The target is a restriction endonuclease from Pseudomonadota.

Target sequence: MSFTSRIKKEMTEGIVRAILEDAQYRVIDSGIEKVLRELSCLTSAEYGALGYPDAMSHLPDFTVMNREQTTKQLVEVKYRTSWKKELLLEVEDQVKIFGEIVLVSVNAKAPDPNGHNLPARFLRCCRLKYDGGIYKVELNRQNKDKSTYQVWEPVKALNDGTWLWWAMRPLHEVFSQLKEDSNKDTLFHAVEALAGILEQ

Starting minibinder sequence: KTPEEHLEQFDRALLDLLAIAARRAGSEEEFGRAREKAFGVYLRFYLFMSNLSYAEIREKFDALVEKMRELLRRQ

Structure prediction before any mutation:
Amino acid sequence: MSFTSRIKKEMTEGIVRAILEDAQYRVIDSGIEKVLRELSCLTSAEYGALGYPDAMSHLPDFTVMNREQTTKQLVEVKYRTSWKKELLLEVEDQVKIFGEIVLVSVNAKAPDPNGHNLPARFLRCCRLKYDGGIYKVELNRQNKDKSTYQVWEPVKALNDGTWLWWAMRPLHEVFSQLKEDSNKDTLFHAVEALAGILEQ
Amino acid sequence: KTPEEHLEQFDRALLDLLAIAARRAGSEEEFGRAREKAFGVYLRFYLFMSNLSYAEIREKFDALVEKMRELLRRQ
Repeated sequence: MSFTSRIKKEMTEGIVRAILEDAQYRVIDSGIEKVLRELSCLTSAEYGALGYPDAMSHLPDFTVMNREQTTKQLVEVKYRTSWKKELLLEVEDQVKIFGEIVLVSVNAKAPDPNGHNLPARFLRCCRLKYDGGIYKVELNRQNKDKSTYQVWEPVKALNDGTWLWWAMRPLHEVFSQLKEDSNKDTLFHAVEALAGILEQ
Repeated sequence: KTPEEHLEQFDRALLDLLAIAARRAGSEEEFGRAREKAFGVYLRFYLFMSNLSYAEIREKFDALVEKMRELLRRQ
């Protein structure tokens, strides 16, 4: 991973964490493997011999709990200059292990077909699951009257294209606590920070 | 592999780590600190892999430590 790509990933994760924490979510990161190696002063080889499960190396970026801690969502954060279907395939192994994950994505060069939808032009999410051995994504669809509905579609059956990005969801549709406060201000400031990253 | 199988594998690996920590600790206080750090990791992994409550995860961890101590006593 290049230095620039690493910086963009880390900044994007920090922005997403800040958005969720501002909405009073509890956000728990996945940095546990380093702590385990340090506990016994093991070498990498000695640690590897302990035989920890593959899940340890595939942890999503965050586990996110609502204010009451009654719901829990596993969150993976991705940054792409040009978001494509391949990103869904890149996280498939994680979804197979963990069952259901929310993929939160930044699409730096997202097209603007209608001249609106900020901040949702650049920052969207989707739920992903394995259901009966089939890898599925939750997509927004639009009725003729322009109302929307959600449908679970097999990822394998999807055509790649810009339509797929717009079939993802704004964050507030998955993280409902974003609607309770000045989420416009939080998302506006997040978009400003992202615009600084995107123009680099 | 199922979430339950991943958790079983994790528990076995963590049991072995705790045994190493217990053998290398120069005091019960030193092991106690390692134990609490291990619980922090155990809690996080279980929060990712399961829907168990904090109390249920604490009980499972305490049982794992006791299992480790019983195995060491037999040696």

All structures and binding effects described here are computed predictions, not measurements.

## Round 1: Q9V+A13Q

In binder helix 1, Gln9 hydrogen-bonds to the backbone of target Gly51 and touches Tyr52 and Pro53, while binder Ala13 rests against target Leu50 and Tyr52. Q9V+A13Q reduces predicted target engagement relative to the start, which is retained. The variant has no reliable pose. Valine cannot make the side-chain hydrogen bond and glutamine may crowd position 13, so either could be responsible.

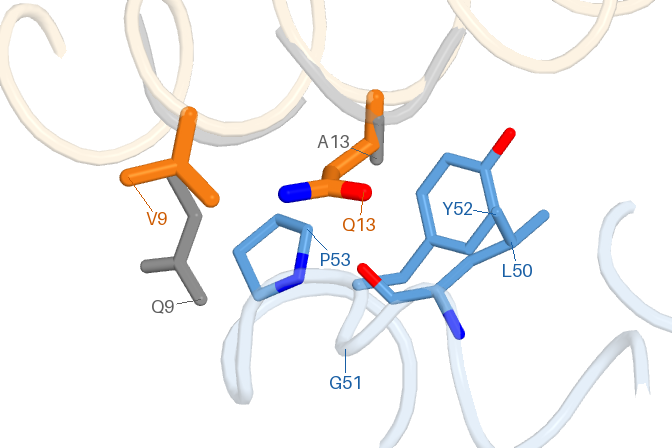
Q9V+A13Q near target Leu50, Gly51, Tyr52 and Pro53, with old side chains gray, new ones orange and target residues blue. Each close-up shows one of several predicted models, with close polar atoms joined by dashes; a bond that most other predictions lack is treated as absent in the text.

## Round 2: F45L

Phe45, in binder helix 2, covers a hydrophobic patch of target Ile32, Pro53, Ala55, Met56 and Leu59. With F45L, the binder is predicted to bind less tightly, so Phe45 stays. No dependable pose emerges, but the smaller leucine probably covers this broad patch less fully.

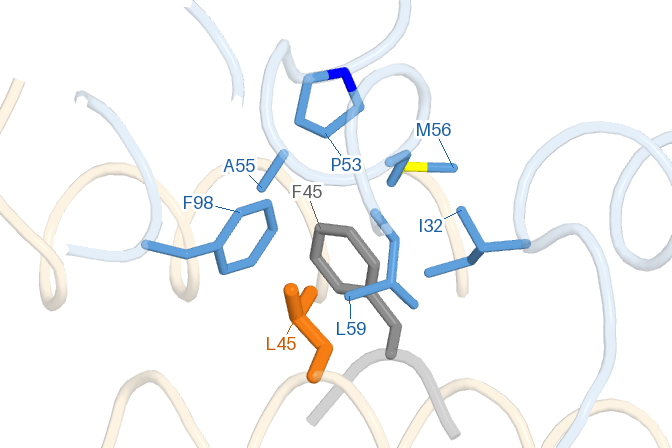
F45L beside target Ile32, Pro53, Ala55, Met56 and Leu59.

## Round 3: A13S+A34V+V41K+F45R

Alongside binder Ala13 and Phe45, this round changes Ala34, which grazes target Leu39, and binder Val41, which sits against target Ile32, Val35 and Leu36. Applied to the starting design, the set strongly disfavors predicted binding and is dropped. The variant cannot be placed with confidence. A plausible cause is the cost of burying two positive charges against nonpolar side chains.

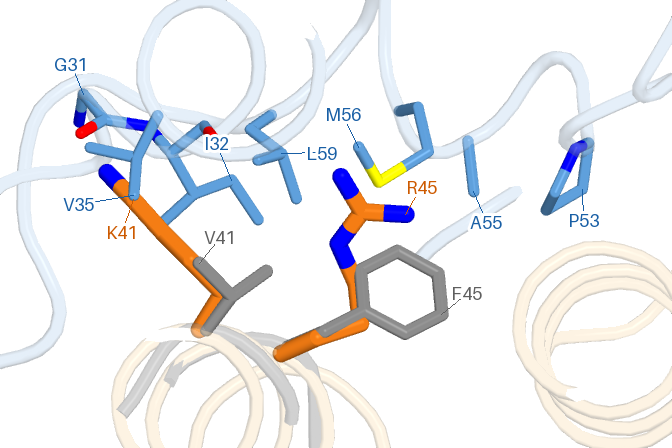
V41K+F45R laid onto the earlier design's pose, near target Ile32, Val35, Met56 and Leu59.

## Round 4: L14H

Leu14, in binder helix 1, only brushes target Leu36 and Tyr52. In the predictions, L14H appears to boost binding greatly, and it is carried forward. His14 lies against target Tyr52 and hydrogen-bonds to it. This pairing of polar rings likely outweighs the contacts lost between binder His6 and target Ile97, and between binder Gln9 and target Tyr52.

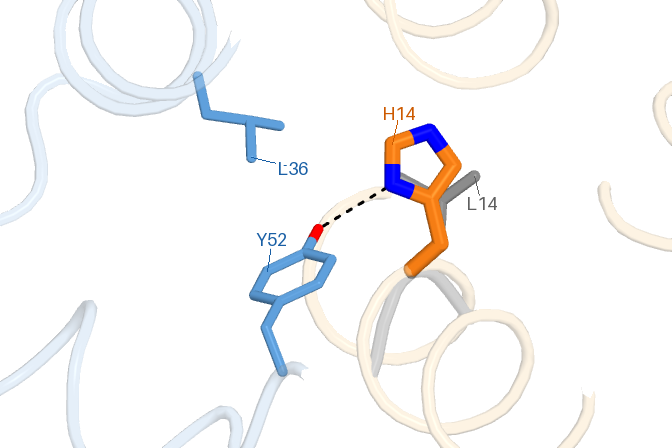
L14H beside target Leu36 and Tyr52.

## Round 5: F45M+F48Y+M49I+S50Q

Just beyond Phe45, binder Phe48 contacts target Asp29, Ser30, Leu59, Pro60, Phe62, Thr63 and Leu74. Binder Met49 touches target Ala55 and Phe98, and the backbone of binder Ser50 hydrogen-bonds to target Lys72. Once all four mutations are in the sequence, predicted affinity is lower, and none is kept.

Tyr48 adds hydrogen bonds to the target backbone at Pro60 and Thr63, and Gln50 preserves the Lys72 bond. However, Met45 loses target Pro53 and Ala55, and Ile49 also loses Ala55. The added bonds may not repay the thinner packing.

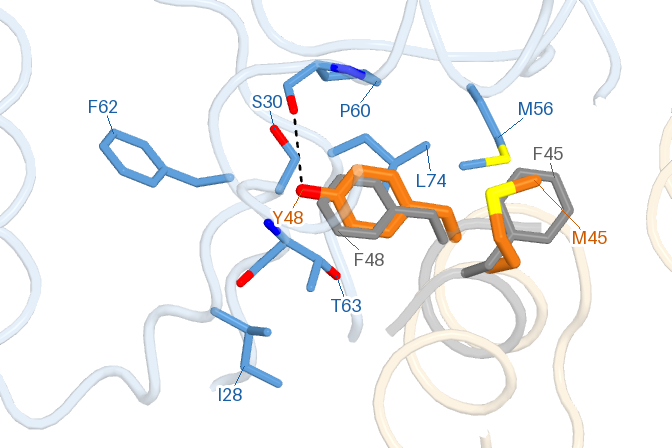
F45M+F48Y near target Met56, Pro60, Phe62, Thr63 and Leu74.

## Round 6: A13Y+D16I+L17M+F45I

Binder Ala13 and Leu17 both meet target Leu50, which binder Asp16 only skims. Leu17 also reaches target Leu39 and Leu42, while Phe45 occupies its hydrophobic patch. The combined effect is sharply reduced predicted engagement relative to the best design so far, and the set is discarded. Without a trustworthy pose, crowding by Tyr13 and poorer coverage by Ile45 remain conjectures.

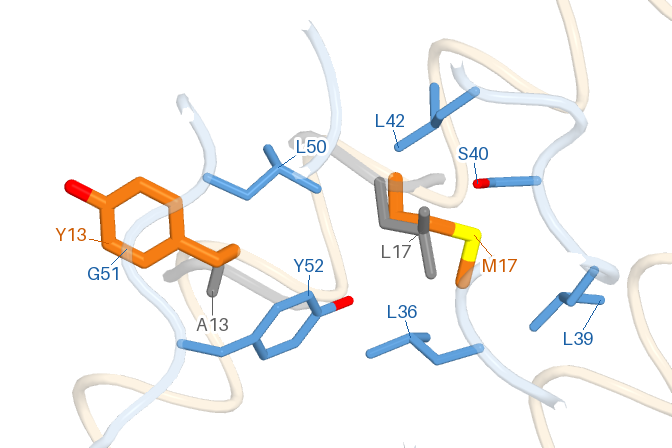
A13Y+L17M near target Leu39, Leu42, Leu50 and Tyr52.

## Round 7: H14M+F48A

Binder His14 hydrogen-bonds to target Tyr52, and binder Phe48 spreads across the surface around target Thr63. With H14M+F48A, the binder is predicted to bind about as tightly, and the pair is not adopted. Met14 still touches Tyr52 without the hydrogen bond, while Ala48 contacts only target Leu74 and Phe98. Both mutations may be tolerated, or their effects may cancel.

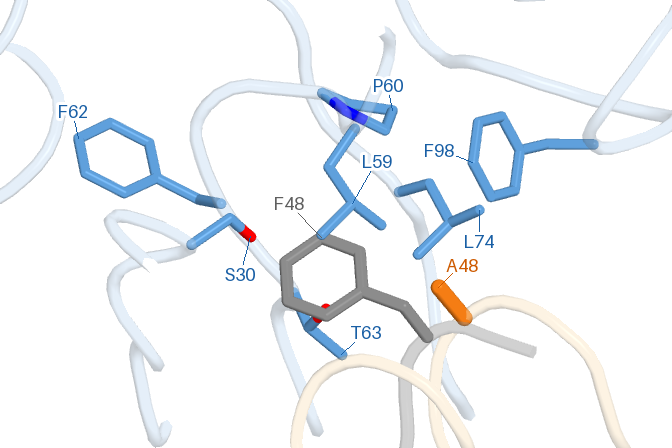
F48A among target Leu59, Thr63, Leu74 and Phe98.

## Round 8: H14W+A34V

Binder His14, the partner of target Tyr52, now changes together with binder Ala34, at the edge of target Leu39. Applied to the best design so far, H14W+A34V heavily disfavors modelled binding and is set aside.

Trp14 meets target Leu36 and Met56 instead of Tyr52, and Val34 reaches target Leu39 and Cys41. Binder Phe10 also loses Tyr52, and binder His6 loses target Pro53 and Ala55. The bulky indole may unseat helix 1, although its effect is not isolated.

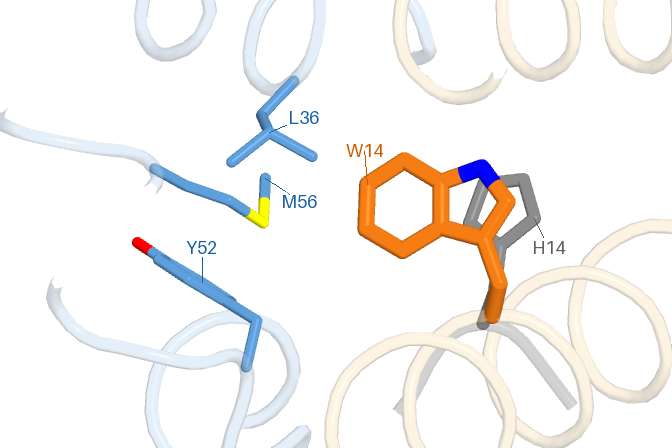
H14W beside target Leu36, Tyr52 and Met56.

## Round 9: D16K

Asp16, in binder helix 1, makes only glancing contact with target Leu50. By computation, D16K appears to be neutral, so Asp16 remains. Lys16 rests on Leu50, but binder Arg24 loses a salt bridge to target Glu46, which may offset the gain.

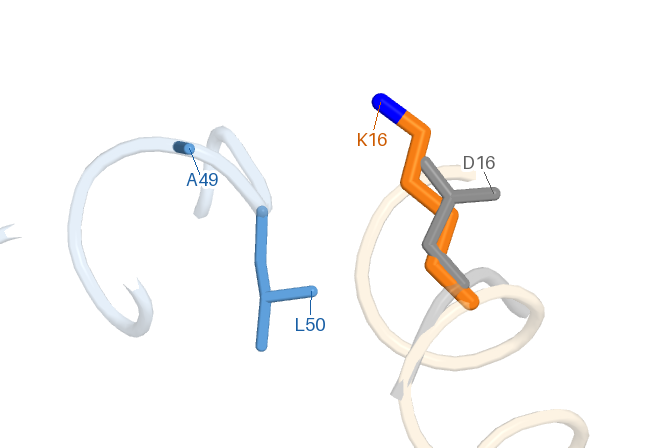
D16K beside target Ala49 and Leu50.

## Round 10: D16E+F48A

Binder Asp16 again starts at the fringe of target Leu50, and binder Phe48 on its broad site around target Thr63. Once D16E+F48A is in the sequence, predicted affinity is higher, and both mutations join L14H.

The longer Glu16 reaches Leu50, and Ala48 touches target Leu74 and Phe98. Binder His6 loses target Pro53, and binder Met49 loses target Ala55. With so much packing removed, the contacts do not readily explain the gain, and neither mutation can take sole credit.

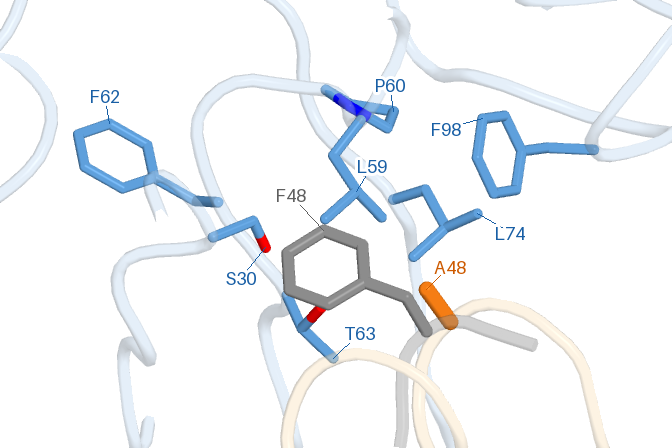
F48A near target Ser30, Pro60, Phe62, Leu74 and Phe98.

## Round 11: H6Y

His6, early in binder helix 1, now touches only target Ala55. H6Y leaves predicted engagement comparable to the best design so far and is not retained. Tyr6 adds target Pro53 and Ile97, so extra coverage here seems to be worth little.

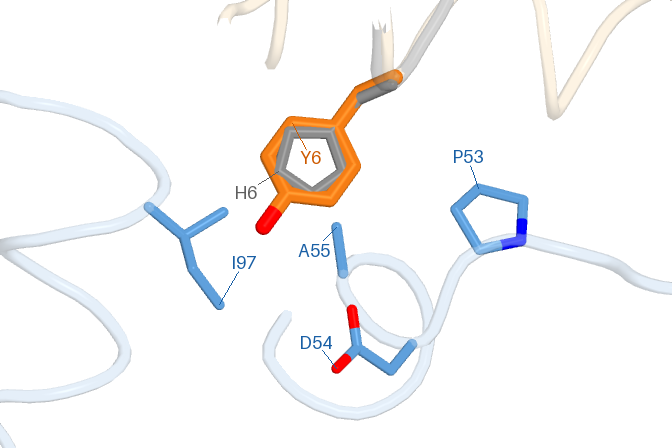
H6Y beside target Pro53, Asp54, Ala55 and Ile97.

## Round 12: L17V

Binder Leu17 at this stage leans on target Leu50. With L17V, the binder is expected to hold the target about as tightly, and leucine stays. Val17 contacts target Leu39, Leu50 and Tyr52, while binder Arg24 loses its hydrogen bond to the backbone of target Ser40, perhaps an even trade.

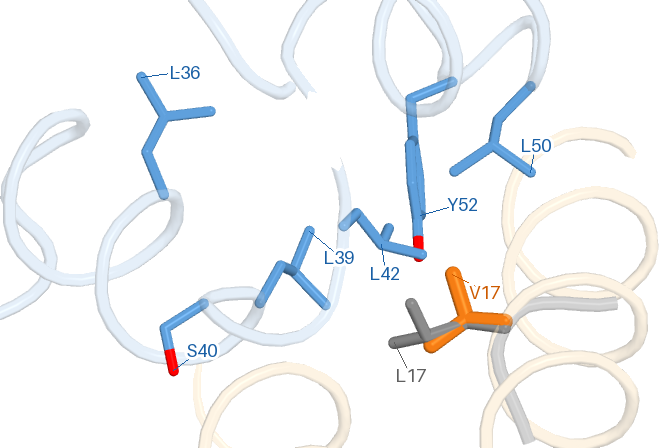
L17V among target Leu39, Ser40, Leu50 and Tyr52.

## Round 13: A13T+L17V+K37M+F45Y

Binder Ala13 and Leu17 share target Leu50, binder Lys37 lies along target Leu39, and Phe45 covers target Pro53, Ala55, Met56 and Leu59. Applied to the best design so far, these mutations disfavor predicted binding and are dropped.

Thr13 hydrogen-bonds to the backbone of target Gly51, Met37 adds target Val35, and Val17 adds target Tyr52. Tyr45 exchanges target Leu59 for Ile32, and binder Arg24 again loses its bond to target Ser40. Placing a hydroxyl in the nonpolar patch is one possible cost.

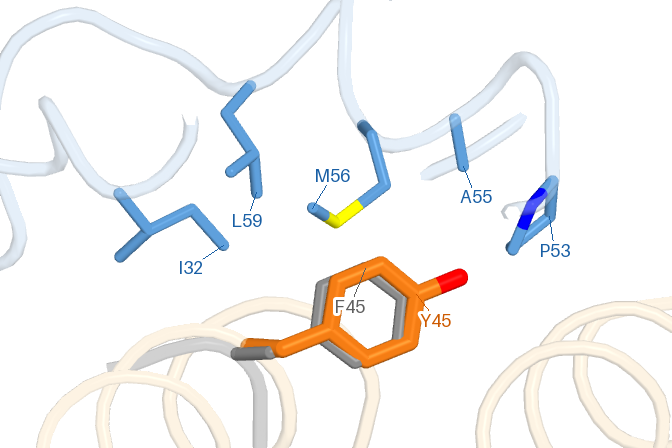
F45Y against target Ile32, Pro53, Ala55, Met56 and Leu59.

## Round 14: A21L+L43F+Y54F+D62E

Binder Ala21 scarcely reaches target Ser40. Binder Leu43, in helix 2, and Tyr54 and Asp62, in helix 3, have no consistent target contact. In the modelling, the combination appears to boost binding, and all four are carried forward.

Leu21 settles on target Leu39, Phe43 grazes target Ile28, and the helix 3 positions remain uninvolved. Binder Leu47 gains packing with target Thr63 and Lys72, while binder Leu17 shifts from target Leu50 to Ser40. Added nonpolar contact may explain the gain, despite a lost salt bridge between binder Arg24 and target Glu46.

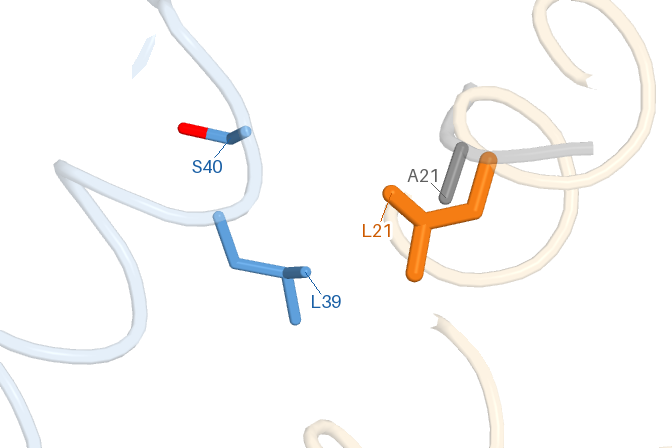
A21L beside target Leu39 and Ser40.

## Round 15: E16A+K37M+F45V+M49F

Binder Glu16 now only skims target Leu50. Binder Lys37 and Met49 touch target Leu39 and Phe98, respectively, and Phe45 spans its usual patch. Once these four mutations are in the sequence, predicted affinity is essentially unchanged, and they are not adopted.

Ala16 and Met37 keep similar contacts. Val45 hardly reaches target Ile32 and Met56, but Phe49 covers target Ala55 as well as Phe98, and binder Phe43 closes onto target Ile28. These rings may compensate for the one removed.

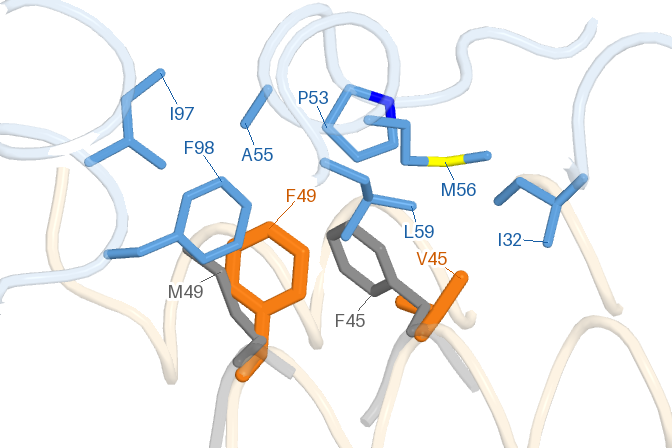
F45V+M49F near target Ile32, Ala55, Met56 and Phe98.

## Round 16: R44W+L47G

Binder Arg44 lies across target Ile28 and Ile32. Binder Leu47 contacts target Thr63, Met65 and Lys72, and its backbone hydrogen-bonds to that lysine. R44W+L47G greatly reduces predicted engagement and is rejected.

Trp44 adds target Leu59, but binder Phe45 loses target Ile32, and Gly47 keeps only the backbone bond. Lost packing, glycine's tendency to destabilize helices and crowding by tryptophan could all contribute.

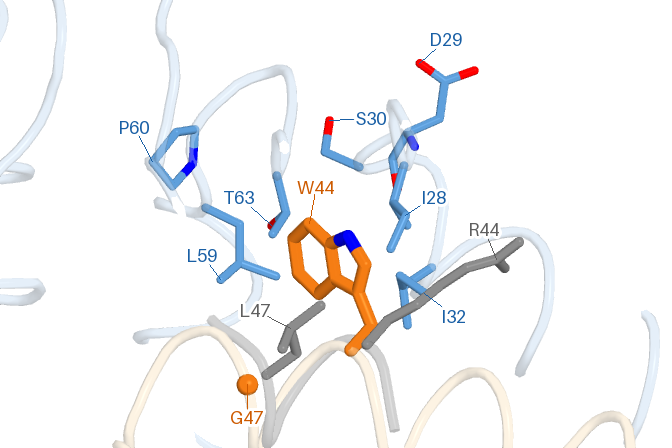
R44W+L47G near target Ile28, Ile32, Leu59 and Thr63.

## What the predictions favor

The best design overall comes from round 14. It carries L14H+D16E+A21L+L43F+F48A+Y54F+D62E and is predicted to bind far better than the start, with a confidently modelled interface.

Final sequence: KTPEEHLEQFDRAHLELLAILARRAGSEEEFGRAREKAFGVYFRFYLAMSNLSFAEIREKFEALVEKMRELLRRQ

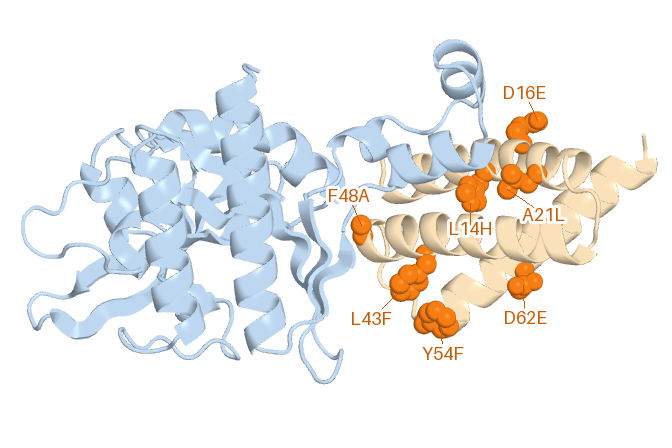
The final complex, with the target pale blue, the binder pale orange and side chains that differ from the start as orange spheres.

The predictions favor a largely hydrophobic interface with a few well-placed hydrogen bonds. On helix 1, binder Phe10, a small Ala13 and His14 gather around target Tyr52. Histidine at 14 is the only gain traced to a single mutation, although methionine, which also touches Tyr52, may be tolerated. Binder Gln9 and Arg24 bond to the target backbone, and binder Leu21 meets target Leu39.

On helix 2, the favored binder has nonpolar Val41, Phe45, Leu47 and Met49, with backbone hydrogen bonds from positions 47 and 50 to target Lys72. Phenylalanine is the best-supported choice at 45, since the only variant that holds level without it includes Phe49. Position 48 needs no large ring, and the single mutations at 6, 16 and 17 make little difference.

The predictions argue against shrinking binder position 45 on its own. They also disfavor positive charges at 41 and 45, larger residues at 13, tryptophan at 14, and tryptophan at 44 paired with glycine at 47, though these warnings all rest on combined mutations.